# Side-chain swaps in a minibinder against a bacterial DUF503 domain-containing protein

Target sequence: MVVGVWRVELHIPYAQNLKEKRSILQSILVKSRNRFNVSIAELDFHDKWQRSVMGVAYVNSDAKKAEDVFTSIRDIFEETGDVIIIREEISFYSLER

Starting minibinder: SREEQEAEIISALTSLLRSASQDNLDDFYLSLLAKLGIFDKDTKSRIEAALARVYIEMKEAAQ

The two are predicted to dock like this:
């Protein structure tokens, strides 16, 4: 069994207010949740319209899938050009049976 | 050890939950709980208790 935790810091160059930032991030959140069995939320810079840290948690029996899921979500983050990933941290935690 | 592995999982998940904004807190908490079904009953219960304690602390701190 594996828990994957991904923290990703974003720059949001074209957001001009918090409403635009929230719209951009909400689109990413919804797509990620709909395509993958993940928990995702904003973790930092809630009141800054051009910065964010997003957190993603993945809980599954298959560790191989965890890396593929995060790779796919990274592609979702980048597909519209609305955000730039400036820093990320991925950790995996195994629990033996 | 399995105990150390479980403690690391609890620390990782509770750390994420503590970072969530009040606007995200309820949905993120419930989403995390929904993912725990893959664990055996005792492990699931301990993770749920840890997450619930953090959730309650955060809700009370916001009052």
């Amino acid at each position: 069994m594996v828990v994957g935790v991904w923290r990703v810091e974003l720059h949001i160059p074209y957001a001009q207010n918090l409403k635009e930032k929230r719209s951009i991030l909400q689109s990413i959140l919804v797509k990620s949740r709909n395509r993958f069995n993940v928990s995702i939320a904003e973790l930092d810079f809630h009141d800054k319209w051009q910065r964010s840290v997003m957190g993603v948690a993945y809980v599954n029996s298959d560790a191989k899938k965890a890396e593929d899921v995060f790779t796919s979500i990274r592609d979702i983050f980048e597909e519209t050009g609305d955000v730039i990933i400036i820093r990320e941290e991925i950790s995996f935690y195994s629990l033996e049976r | 050890s399995r105990e150390e592995q479980e403690a690391e999982i609890i620390s990782a998940l509770t750390s994420l939950l503590r970072s969530a904004s009040q606007d995200n807190l309820d949905d993120f908490y419930l989403s995390l709980l929904a993912k725990l079904g893959i664990f055996d009953k005792d492990t699931k219960s301990r993770i749920e208790a840890a997450l619930a304690r953090v959730y309650i602390e955060m809700k009370e701190a916001a009052q």

The site lay mainly on the target's β-strands. The binder's first helix covered target Val3, Val5, Leu43 and Tyr93 to Glu96. Its second helix and the following loop ran along target Asn37 to Ala41 and reached Met1 and Val59. All structures and binding changes came from computational prediction, not from experiments.

## S11A+N24Q

Binder Ser11, in the first helix, had no consistent target contact, while Asn24, in the second, rested against target Ala41. Predicted binding improved, and this mutant became the working design. Ala11 stayed uninvolved, Gln24 hydrogen-bonded to the backbone of target Glu42, and binder Ser19 gained a hydrogen bond to target His46. Glutamine's longer reach may have helped, though neither swap was tested alone.

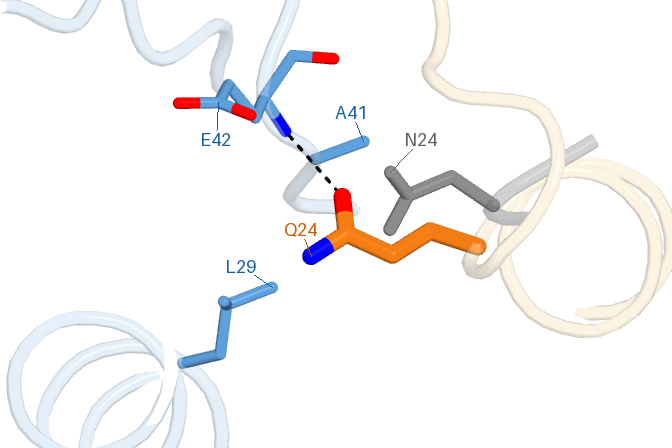
N24Q, with the old side chain in gray, the new one in orange, and target Leu29, Ala41 and Glu42 in blue. The close-ups each come from a single predicted structure, whose polar contacts are dashed; the description keeps to bonds found in a majority of the models.

## R2F+I38M

Binder Arg2 lay against target Leu95 and hydrogen-bonded with Glu96, while Ile38 touched target Met1, Val59 and Asn60. The mutant ranked lower than the working design and was dropped. Phe2 reached target Arg97 but made no hydrogen bonds, and Met38 lost Val59. The added aromatic contact probably could not repay those losses.

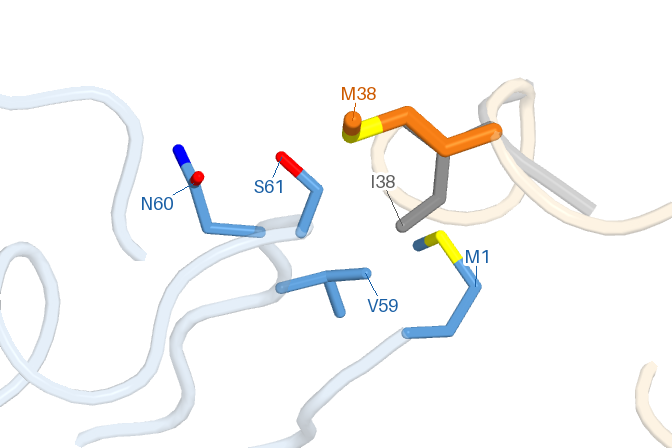
I38M beside target Met1, Val59 and Asn60.

## K35A+G37D

In the binder's second helix, Lys35 touched target Asn37, Val38 and Val59, whereas Gly37 had no regular partner. The modelled interaction got much stronger, and both swaps joined the working design. Ala35 kept only Val59, and Asp37 stayed off the interface. Binder Gln24 gained contact with target Leu29 and binder Ser31 settled against target Ser39, although the first helix lost contacts at target Val3 and Arg7. Removing the long lysine may have let the helix sit closer, and replacing glycine may have steadied it.

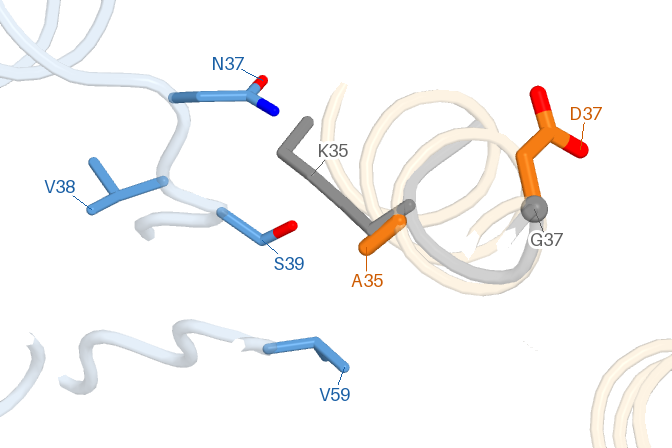
K35A+G37D near target Asn37, Val38, Ser39 and Val59.

## F28I+L32M

Binder Phe28 spanned target Ser39, Ile40 and Ala41, and Leu32, one turn along, met target Ser39. Predicted binding was sharply reduced. Met32 retained its contacts, but Ile28 lost Ile40, and backbone hydrogen bonds from binder Ser21 to target Glu42 and binder Ser31 to target Ser39 disappeared. A β-branched side chain probably covered this strand less well than a flat ring. Neither swap was kept.

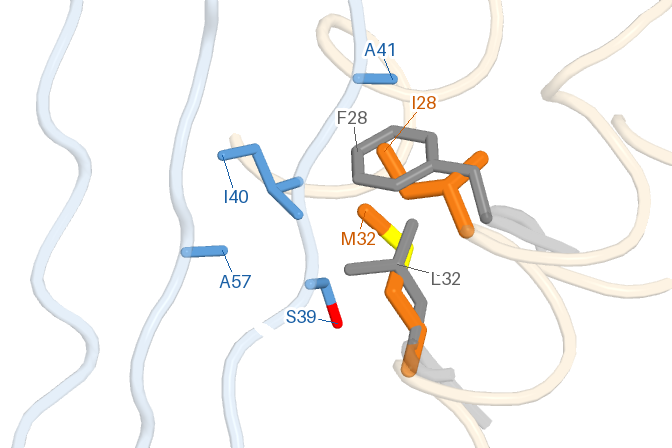
F28I+L32M with target Ser39, Ile40, Ala41 and Ala57.

## S1K+L32S

The binder's terminal Ser1 only grazed target Glu96, while Leu32 sat against target Ser39. The pair was predicted to be highly damaging and was discarded. No reliable binding arrangement emerged, so new contacts could not be read. Losing leucine's nonpolar bulk within the interface seemed a likelier cause than altering the chain end.

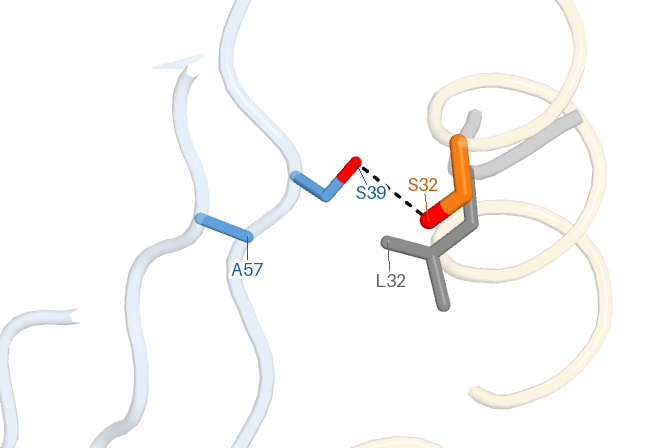
L32S near target Ser39 and Ala57.

## L13F+I38P

Binder Leu13 brushed target Val3 and Ala57, and Ile38, ending the second helix, met target Met1, Val59 and Asn60. The modelled interaction got weaker, so the working design stood. Phe13 made fuller contact with Val3, but Pro38 lost Asn60, and binder Ala35 left Val59. Proline, which lacks a backbone NH, may have distorted the helix end and outweighed any gain from the ring.

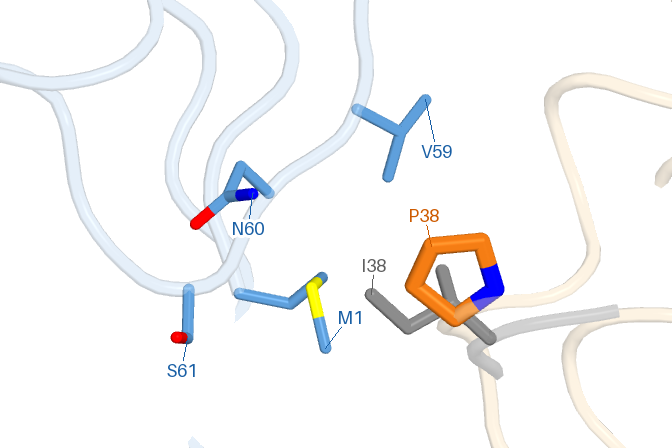
I38P beside target Met1, Val59 and Asn60.

## L16V+A20Y

Binder Leu16 lay on target Val5 and Leu43, and loop residue Ala20 skimmed target Ala41 to Leu43 and His46. This mutant ranked far lower and was set aside. Its placement on the target was uncertain. Valine may have been too short for the hydrophobic patch, or tyrosine too large for the space beside the loop.

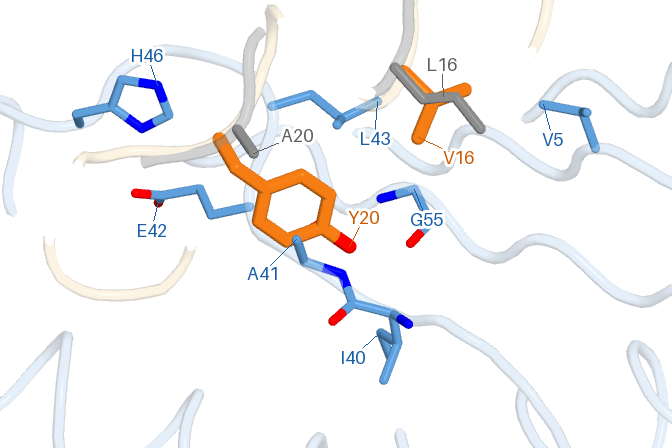
L16V+A20Y laid onto the earlier design's pose, near target Val5, Ala41, Glu42, Leu43 and His46.

## L13N+D27S

Both binder residues made only slight contact, Leu13 with target Val3 and Ala57, and Asp27 with target Arg33. The swaps were predicted to diminish binding greatly and were not retained. The binder adopted a different pose, in which neither new residue consistently met the target. The old contacts hardly explained so large an effect, but Leu13 may have supported the binder's own hydrophobic core.

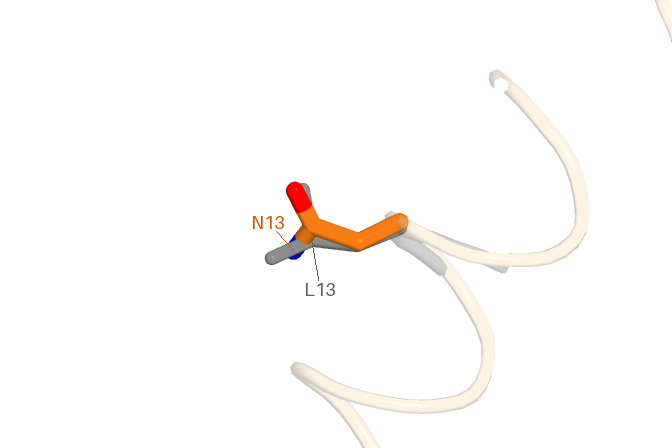
L13N, with the old binder laid onto the new pose and no target residue close enough to draw.

## F28H+F39M

Binder Phe28 covered target Ser39 to Ala41, and Phe39, just past the second helix, touched target Met1, Val59 and Leu95. Predicted binding fell steeply, and both phenylalanines stayed. His28 hydrogen-bonded to target Ser39 but lost Ile40, while Met39 no longer reached Leu95. Binder Ser21 and Ser31 again lost backbone hydrogen bonds. A new polar bond apparently could not replace broad nonpolar coverage.

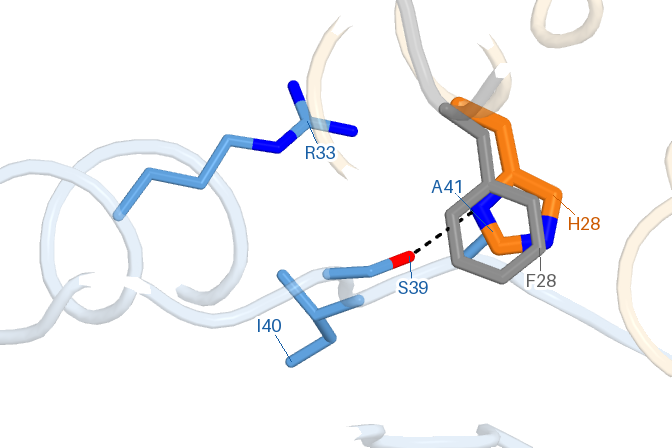
F28H with target Arg33, Ser39, Ile40 and Ala41.

## F28L+L32R

Binder Phe28 and Leu32 together faced the target strand around Ser39. With these swaps the modelled interaction became much weaker, and the mutant was dropped. The binder shifted pose, leaving Leu28 and Arg32 without lasting target contacts. The cost of burying a charge, the loss of the ring, or both may have disfavored the original arrangement.

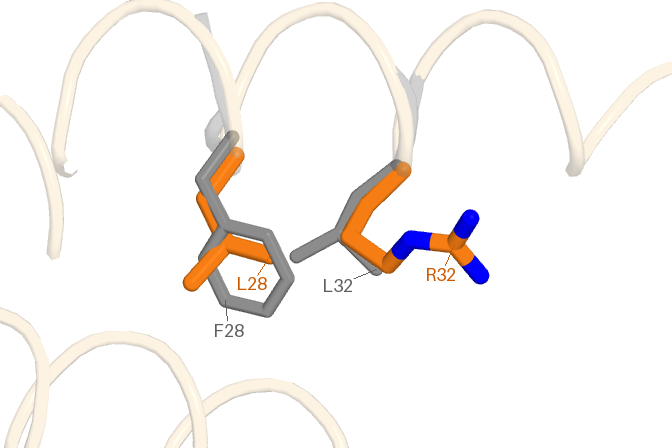
F28L+L32R, with the old binder laid onto the new pose and no target residue within drawing range.

## Q5L+Q24I

Each binder glutamine hydrogen-bonded to the target backbone, Gln5 at Glu96 and Gln24 at Glu42. Gln5 also touched target Ser94 and Leu95, and Gln24 target Leu29. The mutant ranked far below the working design and was not kept. The complex could not be modelled with confidence. Aliphatic side chains cannot form those hydrogen bonds, which suggested that at least one amide helped locate the binder.

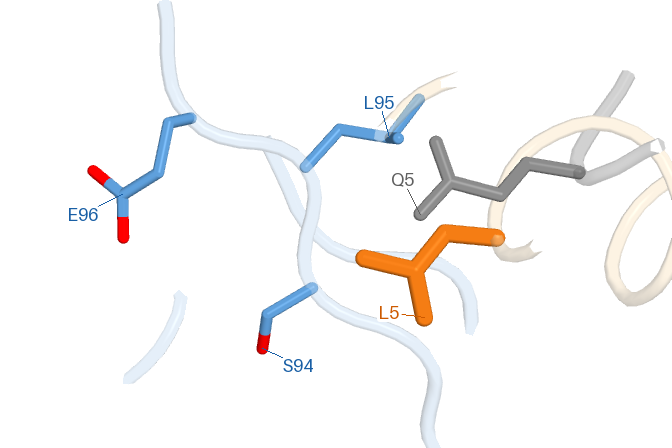
Q5L beside target Ser94, Leu95 and Glu96.

## L16Y+D27S

Binder Leu16 nestled against target Val5 and Leu43, while Asp27 just reached target Arg33. Predicted binding was greatly reduced, leaving the working design unchanged. No dependable pose was found. Tyrosine may have overfilled the leucine's space, although D27S had now appeared in two poor mutants and could have contributed.

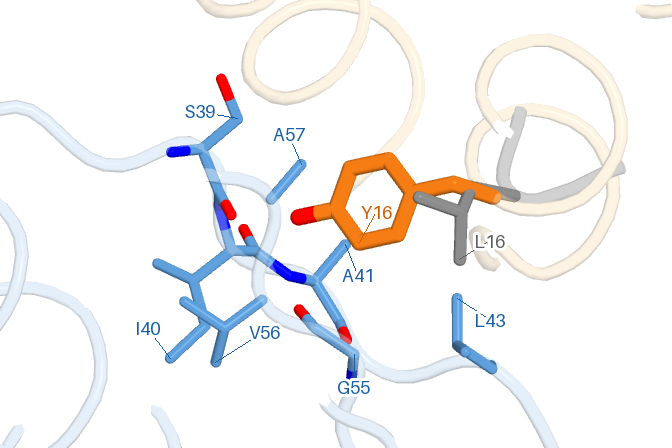
L16Y laid onto the earlier design's pose, near target Ala41, Leu43, Gly55 and Ala57.

## A20I+F39R

Binder Ala20 lightly touched target Ala41 to Leu43 and His46, and Phe39 sat among target Met1, Val59 and Leu95. This combination was predicted to be severely damaging and was rejected. The binder's position was unresolved. Arginine probably suited the nonpolar patch poorly, and isoleucine, like tyrosine earlier, may have crowded position 20.

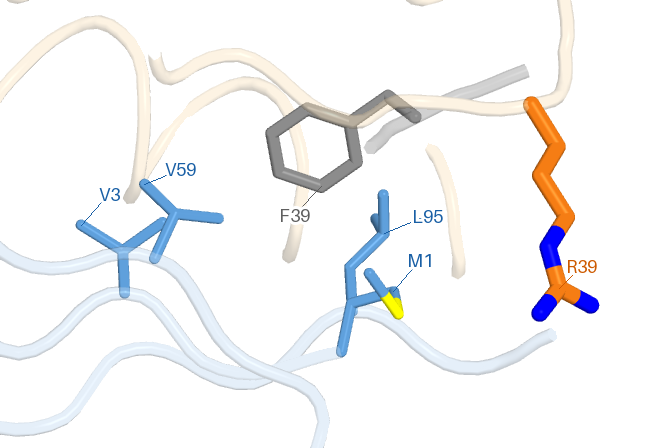
F39R laid onto the earlier design's pose, among target Met1, Val3, Val59 and Leu95.

## S31G+L32I

Binder Ser31 and Leu32 both touched target Ser39 and shared backbone hydrogen bonds with it, and Ser31 added a side-chain bond. The mutant ranked lower and was not carried forward. Gly31 made only marginal contact, and Ile32 kept just the backbone bond. New contacts elsewhere, including a backbone hydrogen bond between binder Phe28 and target Ser39, apparently did not offset the missing hydroxyl and looser fit.

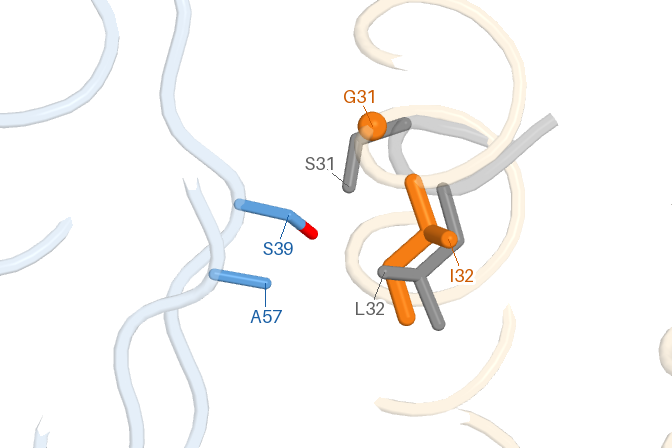
S31G+L32I near target Ser39 and Ala57.

## I9N+L16M

Along the binder's first helix, Ile9 contacted target Val3, and Leu16 contacted target Val5 and Leu43. The modelled interaction weakened greatly, and both swaps were discarded. The pose changed, with neither Asn9 nor Met16 holding a target contact. A polar amide may have interrupted the helix's hydrophobic face, though methionine's different shape could also have mattered.

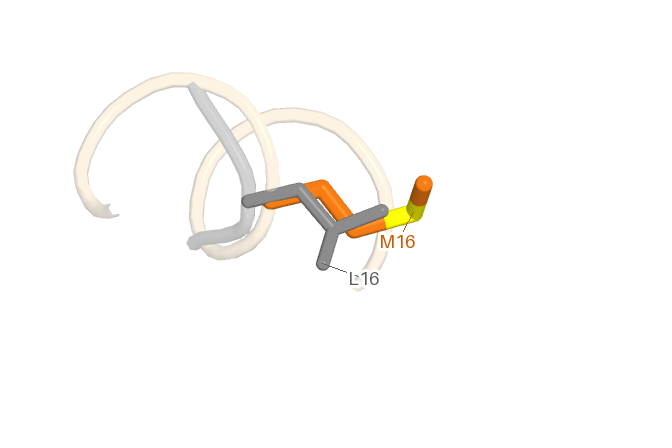
L16M, with the old binder laid onto the new pose and no target residue near enough to show.

## R2K+S19K

Binder Arg2 touched target Leu95 and hydrogen-bonded with Glu96, while Ser19 met target Leu43 and His46. The swaps were predicted to diminish binding, so the working design stood. Lys19 preserved the serine's contacts, but Lys2 kept only Leu95. As with R2F, the Glu96 bonds vanished, suggesting that arginine's guanidinium group offered more than positive charge.

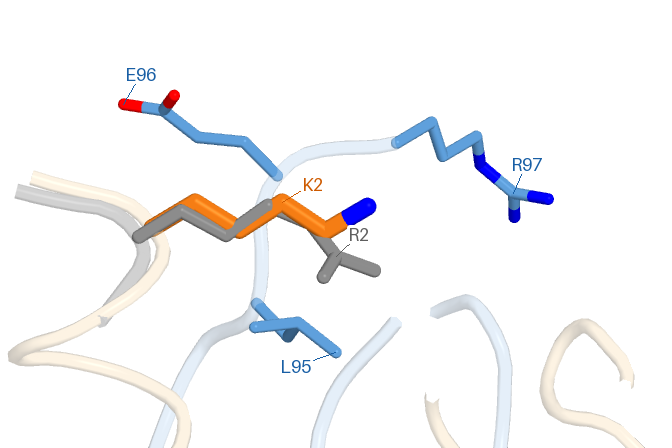
R2K beside target Leu95, Glu96 and Arg97.

## R2K+F28A

Binder Arg2 engaged target Leu95 and Glu96, and Phe28 lay across target Ser39 to Ala41. The mutant ranked far lower and was dropped. It gave no trustworthy pose. The decline exceeded that of the other R2K mutant, which pointed to the lost ring without isolating it.

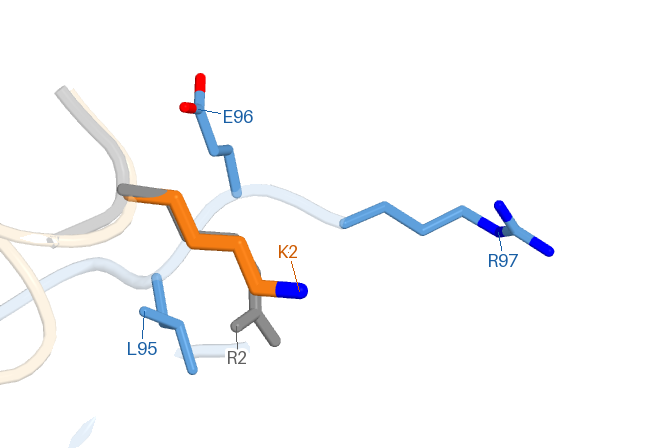
R2K laid onto the earlier design's pose, near target Leu95, Glu96 and Arg97.

## The final design and what the target favors

The best design carried S11A+N24Q+K35A+G37D. It ranked far higher than the starting minibinder and had a confidently predicted interface.

Final sequence: SREEQEAEIIAALTSLLRSASQDQLDDFYLSLLAALDIFDKDTKSRIEAALARVYIEMKEAAQ

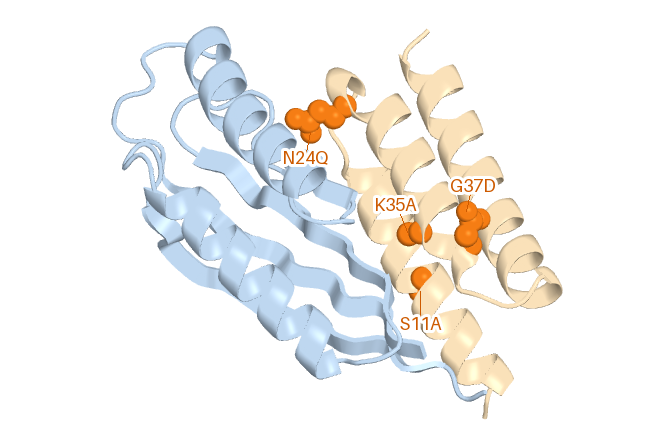
The final complex, with the target in pale blue, the binder in pale orange and the side chains that differ from the start as orange spheres.

The predictions favored a closely fitted nonpolar face over the target's strands. Binder Ile9 and Leu16 supplied aliphatic side chains for target Val3, Val5 and Leu43. Binder Phe28 and Leu32 placed a ring and a leucine along target Ser39 to Ala41, and binder Ile38 and Phe39 covered the patch formed by target Met1, Val59 and Leu95. Every mutant lacking Phe28 ranked far lower.

Around that face, the predictions favored hydrogen-bonding side chains: binder Arg2 and Gln5 for target Glu96, Gln24 for the backbone of target Glu42, and Ser31 for target Ser39. They also preferred a small alanine at binder position 35, together with aspartate in place of glycine at 37.

Because the swaps came in pairs, individual roles remained inferences. On that evidence, the changes to avoid in the binder were polar or charged residues on the nonpolar face, a reshaped side chain at 16, bulk at 20, proline at 38, and removal of the groups that hydrogen-bonded to the target.